A nanobody against holo-[acyl-carrier-protein] synthase

The surface this nanobody covers is mostly helical, with short stretches of loop, and mixes oily side chains with lysines and an arginine. It belongs to holo-[acyl-carrier-protein] synthase from a candidate division Zixibacteria bacterium. All structures here are computed, and every verdict on binding is a prediction from a modeled interface.

Target sequence: MNEENLQSSFFEKNVSLGVDIESIERFKEMISRFKRSTLKRIYTETELKYCFSKINPAPSLAARFAFKEAAFKALSPLGERIYHRQVEINNSSSGAPQARFVSEELNSKYLLKVTLSHSRHDAIAFVAAIKRDDS

Starting nanobody: QVQLQESGGGLVQAGGSLRLSCAASGSISTIFPTGWYRQAPGKQRELLASIYAGGGTEYADSVKDRFTISRDNAKNTVYLQINSLKPEDTAVYYCNSFILTNDGDINDYWGQGTQVTVSS

Modelled complex:
Amino acid sequence: MNEENLQSSFFEKNVSLGVDIESIERFKEMISRFKRSTLKRIYTETELKYCFSKINPAPSLAARFAFKEAAFKALSPLGERIYHRQVEINNSSSGAPQARFVSEELNSKYLLKVTLSHSRHDAIAFVAAIKRDDS
Amino acid sequence: QVQLQESGGGLVQAGGSLRLSCAASGSISTIFPTGWYRQAPGKQRELLASIYAGGGTEYADSVKDRFTISRDNAKNTVYLQINSLKPEDTAVYYCNSFILTNDGDINDYWGQGTQVTVSS
Repeated sequence: MNEENLQSSFFEKNVSLGVDIESIERFKEMISRFKRSTLKRIYTETELKYCFSKINPAPSLAARFAFKEAAFKALSPLGERIYHRQVEINNSSSGAPQARFVSEELNSKYLLKVTLSHSRHDAIAFVAAIKRDDS
Repeated sequence: QVQLQESGGGLVQAGGSLRLSCAASGSISTIFPTGWYRQAPGKQRELLASIYAGGGTEYADSVKDRFTISRDNAKNTVYLQINSLKPEDTAVYYCNSFILTNDGDINDYWGQGTQVTVSS
């Protein structure tokens, strides 16, 4: 058994990555047109309160959508299929974004790590999904 | 439980102004955005302006120089000031708010509309 095979087995079994990029303009259109009801299917109450507290909510909505897409991509190879509302970013008073599942059952199975960035036009999310040890 | 009521419409001469009001009542926890829309007979409903909980505003290009959206949080009321009115502004004006109720429901709520008629 070589060292490369052991390292590859660890990553393939326990760590999966996802990335997504989203147009901020798309989200301006979504909140300004007849698509407002879609927001309740995508975002949690916590996320909606945070995003709409901003003078311009579109960048933060786009970043969280990118996060949910990236999380779906990261979790799929681990055998976990999710809907958008099952994961959220919680920005505490410190301002740091923290990824979590809404369900504590899923939080016990996986660790989600997220980083976000945006320009004037696009938002990007990078997600690592890390399978936890059997307790 | 949540109701939106528009008021302030009526008949006005071209070049005139009106202030429309959208008053929200009921068991409301949070209002996310409020938008003003209009619909003329035979046309699709069009978004004119939005105001967000954080105070940001957006306007359709067709009205950005003439219309102003504002909010009075003490009265739970959103206003649309409509200036330099033209006959083509004749329509029923509606407000819509995306609201979290105290019971935890999140939904769009619409008012019944207020008629604006602009005569030449």

Numbering runs sequentially along each chain, not by an antibody scheme. Mutations are always in the binder, and target residues are marked as such. Each variant is built on the running best, initially the starting nanobody, and compared with it.

Variant 1. Is Y52F with G54S neutral for predicted binding? Result: No, it is very detrimental. In CDR2, Y52 rests against target I31, F52 and P57, while G54 makes a backbone-to-backbone hydrogen bond with target F52. The variant has no reliable pose. Either losing the hydroxyl or crowding the glycine site could be responsible, and both mutations are dropped.

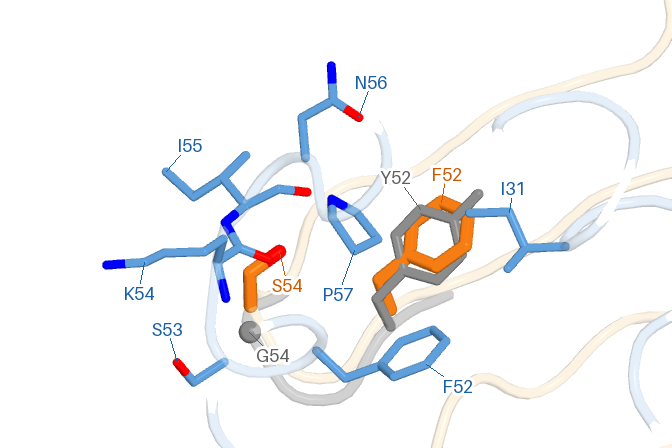
Y52F and G54S laid onto the earlier pose near target I31, F52 and P57, with old side chains gray, new ones orange and target residues blue. In every panel, a dashed line is a polar contact in that particular model; the description keeps to bonds found in a majority of the models.

Variant 2. Does G56W with I106W leave predicted binding intact? Result: No, it badly impairs it. G56 in CDR2 only grazes target I55. I106 in CDR3 lies against target K40 and L48 and hydrogen-bonds to K40 through its backbone. The variant cannot be placed confidently, perhaps because a tryptophan is too bulky at either site. Neither is kept.

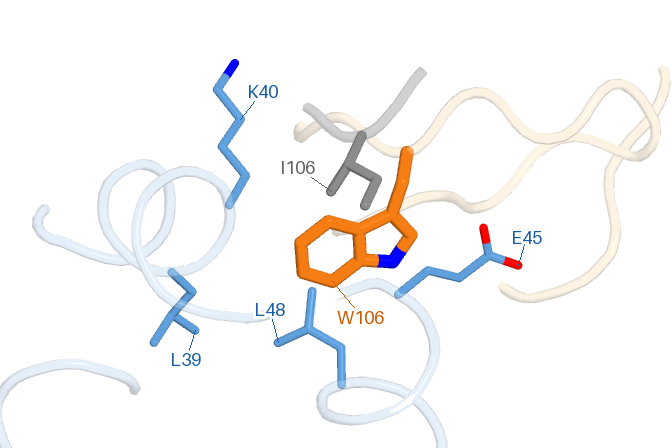
I106W laid onto the earlier pose beside target L39, K40, E45 and L48.

Variant 3. For G35F with I106R, which way does predicted binding move? Result: Steeply downward. G35 in CDR1 just brushes target R36, and a ring may not fit there. Arginine at 106 would bring positive charge beside target K40. Without a dependable pose these remain guesses, and the running best stands.

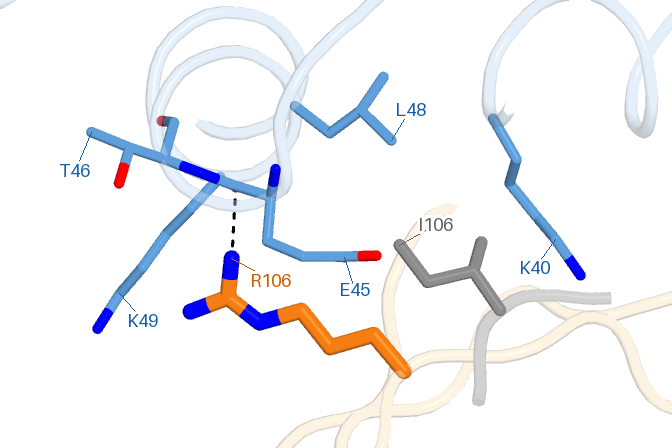
I106R with target K40, E45, L48 and K49.

Variant 4. Is T30V with F32E predicted to strengthen binding? Result: No, binding gets much weaker. In CDR1, T30 hardly reaches target K49, whereas F32 nestles against target L48, K49 and F52. No convincing pose emerges. Putting a charge on that largely oily patch is the likelier cause, though it is not isolated. Both mutations are discarded.

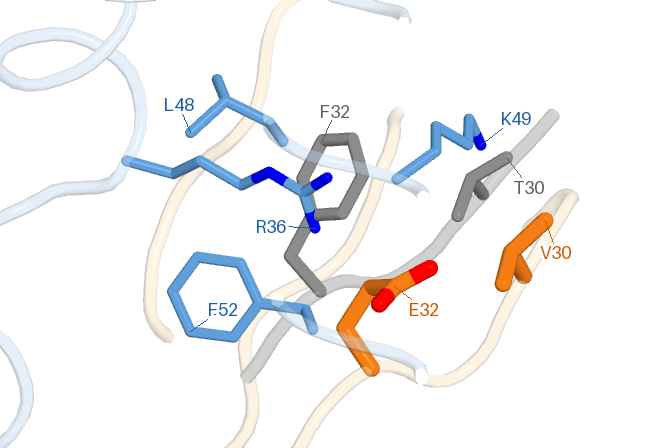
F32E and T30V near target L48, K49 and F52.

Variant 5. Does F32L with D108Y make the binder stickier in the model? Result: No, far less sticky. Leucine keeps position 32 oily but gives up the ring. In CDR3, D108 lies along target R36 and hydrogen-bonds to the backbone of target S37, so tyrosine removes a negative charge from a positive neighborhood. The pose becomes uncertain, and neither mutation stays.

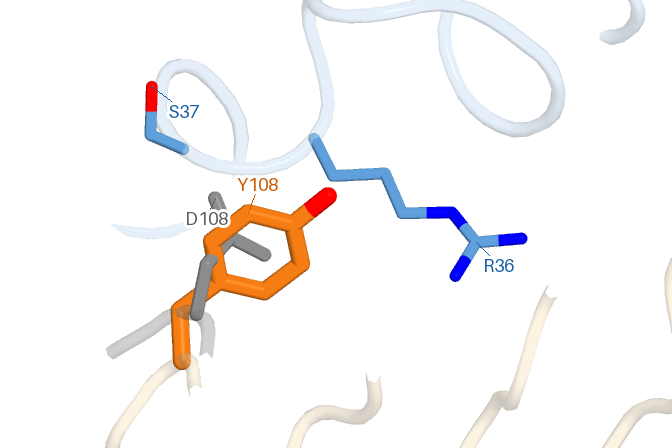
D108Y laid onto the earlier pose beside target R36 and S37.

Variant 6. Is T34Y with Y52T a neutral change in the prediction? Result: No, it is strongly detrimental. T34 in CDR1 has only glancing contact with target R36. Threonine at 52 is probably too short to span target I31, F52 and P57 as tyrosine does, but no trustworthy pose shows this. The pair is set aside.

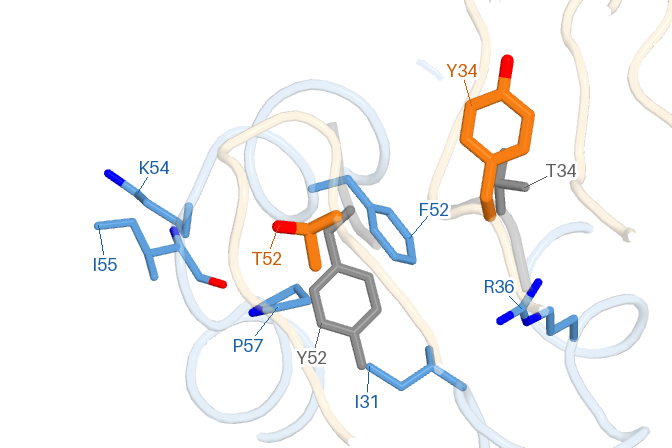
Y52T and T34Y laid onto the earlier pose near target I31, R36, F52 and P57.

Variant 7. Does modeled binding survive Y52R with N96E? Result: No, it is severely impaired. N96 in CDR3 hydrogen-bonds to target R36. Glutamate might seem a natural partner for that arginine, but it arrives alongside a charge on the hydrophobic patch beneath Y52. The binder finds no credible placement, and the running best is unchanged.

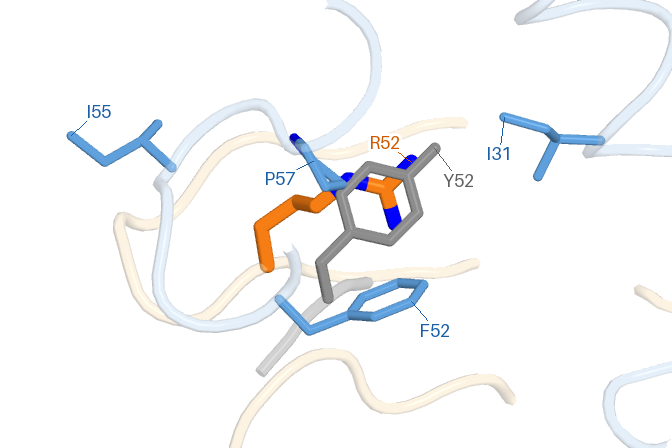
Y52R with target I31, F52, I55 and P57.

Variant 8. In which direction does G54L with E58Y shift predicted binding? Result: Sharply downward. E58 in CDR2 lightly touches target K28, and tyrosine removes its complementary charge. Leucine at 54 may obstruct the close backbone approach to target F52. No firm pose is available to check either idea, and both mutations are dropped.

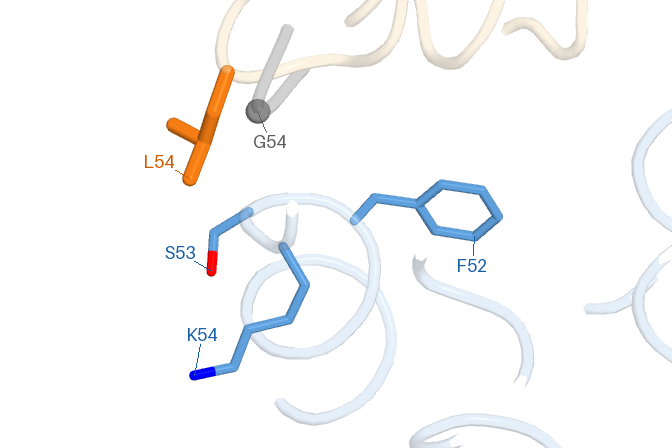
G54L with target F52, S53 and K54.

Variant 9. Should Y52F with I106F strengthen binding, according to the model? Result: No, it becomes far weaker. Both sites stay hydrophobic, yet the pose is unreliable, so oiliness alone seems insufficient. The tyrosine hydroxyl may matter, or a ring may fit poorly against target K40 and L48. Neither mutation is retained.

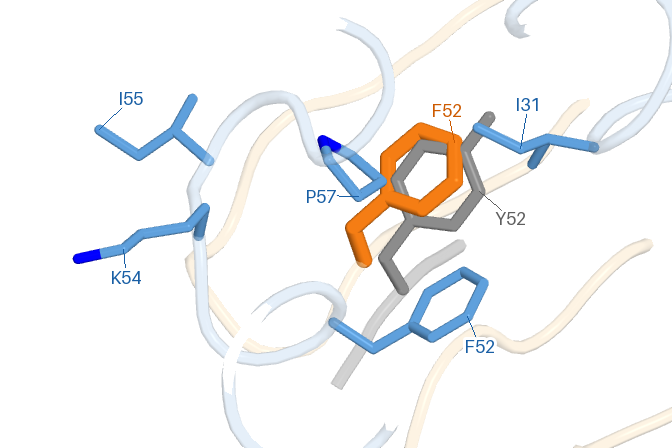
Y52F with target I31, F52, I55 and P57.

Variant 10. Is the binder predicted to be stickier with G35Y and I106Y? Result: No, much less sticky. Rings replace a glycine near target R36 and a compact, branched side chain near target L48. As with earlier bulky residues at these sites, no clear pose results, which suggests limited room. The running best stands.

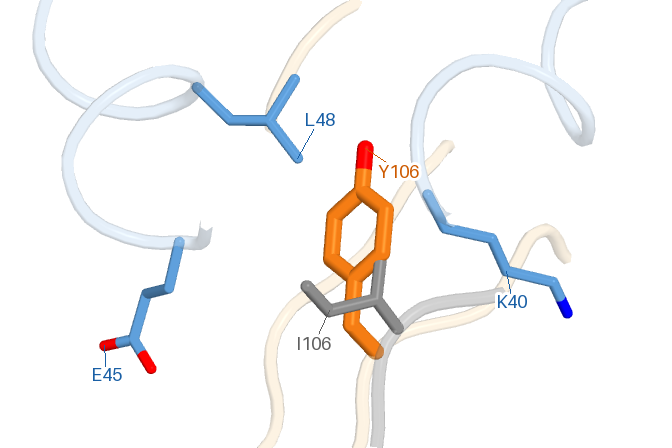
I106Y laid onto the earlier pose beside target K40, E45 and L48.

Variant 11. Is G56L with N107W neutral as far as computed binding goes? Result: No, it is highly detrimental. N107 in CDR3 hydrogen-bonds to target K40, and tryptophan lacks its side-chain oxygen to accept such a bond. Leucine also adds bulk near target I55. The pose is too uncertain to apportion blame, and both are discarded.

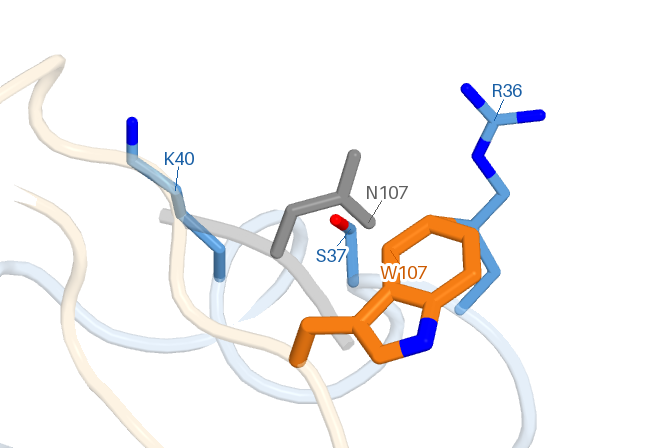
N107W with target R36, S37 and K40.

Variant 12. Does F32L with Y52N leave binding intact in the model? Result: No, it greatly impairs it. Both original rings touch target F52, and their smaller replacements plausibly leave it poorly covered. The variant has no dependable placement and is not carried forward.

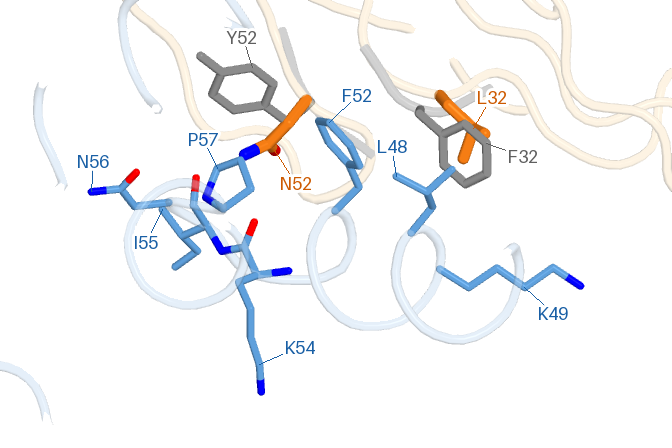
Y52N and F32L laid onto the earlier pose near target L48, K49, F52 and P57.

Variant 13. For F32K with L100F, where does predicted binding head? Result: Far downward. Lysine trades the ring at 32 for a positive charge near target K49, while phenylalanine enlarges the CDR3 residue resting on target E45. Repulsion or crowding could contribute, but no reliable pose settles it. Neither mutation stays.

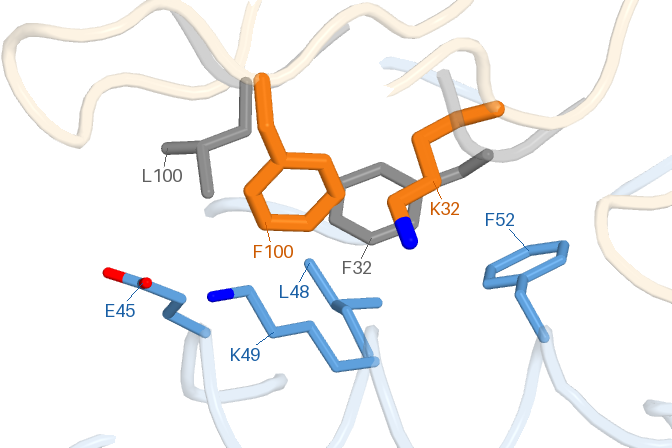
F32K and L100F laid onto the earlier pose near target E45, L48, K49 and F52.

Variant 14. Does T30I with P33I strengthen predicted binding? Result: Yes, greatly. In CDR1, I30 now sits against target K49, which threonine scarcely reached, probably using the lysine's hydrocarbon stem. I33 keeps the proline's contacts with target R36 and F52 and may let the loop settle differently. The credit is shared, and this variant becomes the running best.

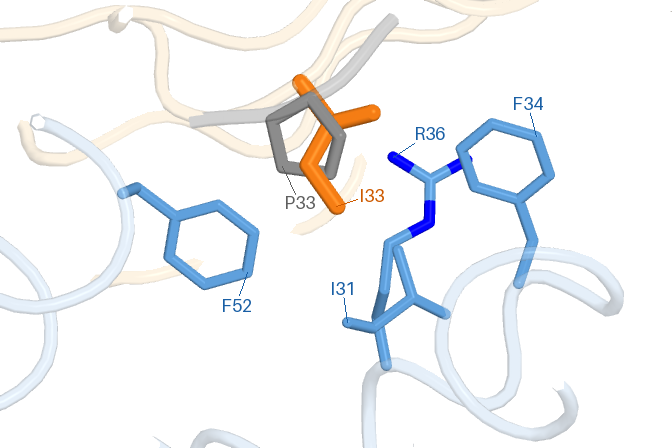
P33I with target I31, F34, R36 and F52.

Variant 15. Does I30F with F98I make the modeled binder stickier? Result: No, far less sticky. F30 still meets target K49. In CDR3, F98 reaches target R36, L39 and L48, but I98 retains only R36. I33 also loses target F52, although A53 gains a backbone hydrogen bond to it. The lost hydrophobic contacts probably outweigh that gain, and both mutations are dropped.

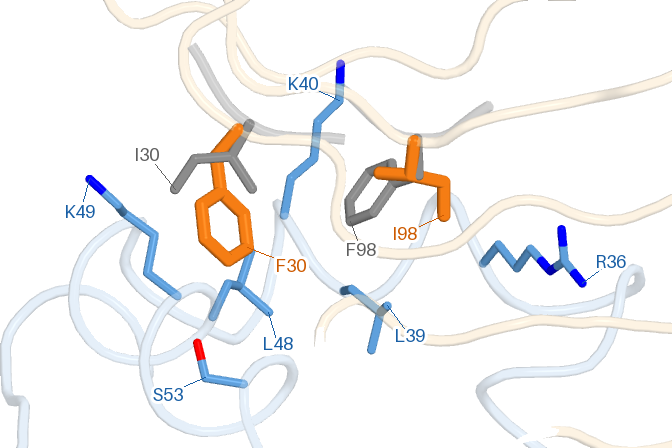
F98I and I30F near target R36, L39, L48 and K49.

Variant 16. Is I33Y with N96T neutral for predicted binding? Result: No, it is beneficial. Y33 keeps target R36 and exchanges target F52 for target I31, while T96 preserves the hydrogen bond to R36. Elsewhere, F98 now reaches target F52, and framework Y37 hydrogen-bonds to the backbone of target S32. The pair seems to seat the binder more snugly, and both mutations join the running best.

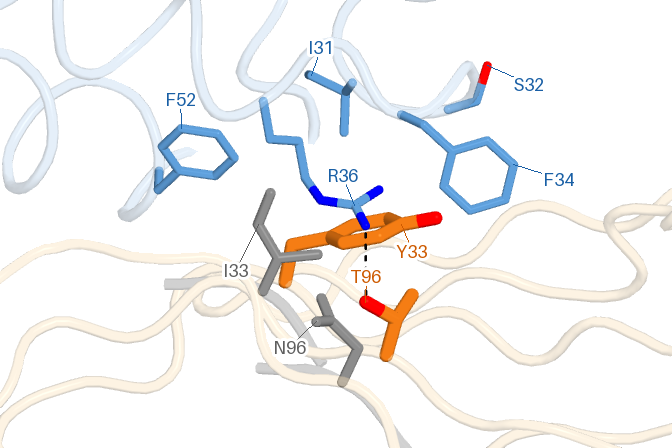
I33Y and N96T with target I31, S32, R36 and F52.

Variant 17. Does G54M with I106K leave predicted binding intact? Result: No, it impairs it heavily. Methionine adds bulk at the backbone contact with target F52. Lysine puts a charge where I106 lies against target K40, E45 and L48. The variant cannot be positioned with confidence, and neither mutation is kept.

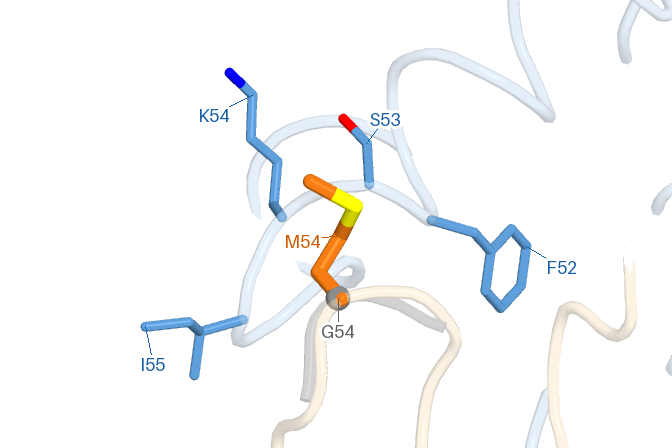
G54M laid onto the earlier pose beside target F52, S53, K54 and I55.

The overall best is variant 16, carrying T30I, P33Y and N96T relative to the start. It has a confidently modeled interface and is predicted to bind far better than the starting nanobody.

Final sequence: QVQLQESGGGLVQAGGSLRLSCAASGSISIIFYTGWYRQAPGKQRELLASIYAGGGTEYADSVKDRFTISRDNAKNTVYLQINSLKPEDTAVYYCTSFILTNDGDINDYWGQGTQVTVSS

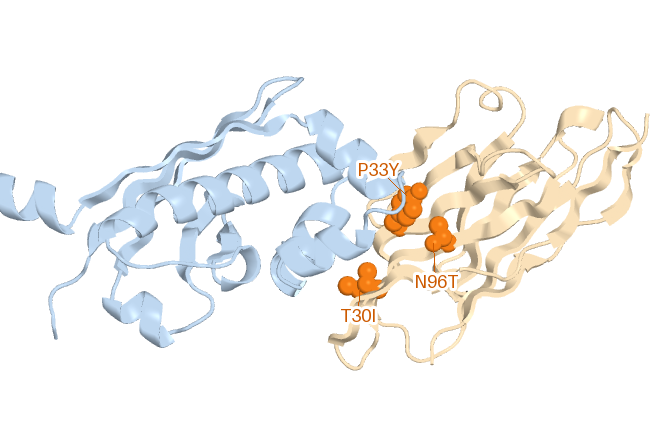
The final complex, with the target pale blue, the binder pale orange and side chains that differ from the start as orange spheres.

What does this target want from a binder? The predictions favor aromatic rings at binder positions 32, 52 and 98, gathered around target F52 and extending to target I31, L39, L48 and P57. They favor isoleucine at 30 against target K49, tyrosine at 33 against target I31 and R36, and aliphatic L100 and I106 near target E45. Framework Y37 and W110 cover target F34.

Polar partners complete the modeled interface. Binder T96 hydrogen-bonds to target R36 and binder N107 to target K40, while binder D108 and E58 form salt bridges with target R36 and K28, respectively. Glycine at 54 keeps its backbone bond to target F52.

The predictions argue against replacing the rings at 32, 52 and 98, putting rings or positive charges at 106, and enlarging the glycines at 35, 54 and 56. Because every mutation comes paired with another, these preferences are inferences from combinations.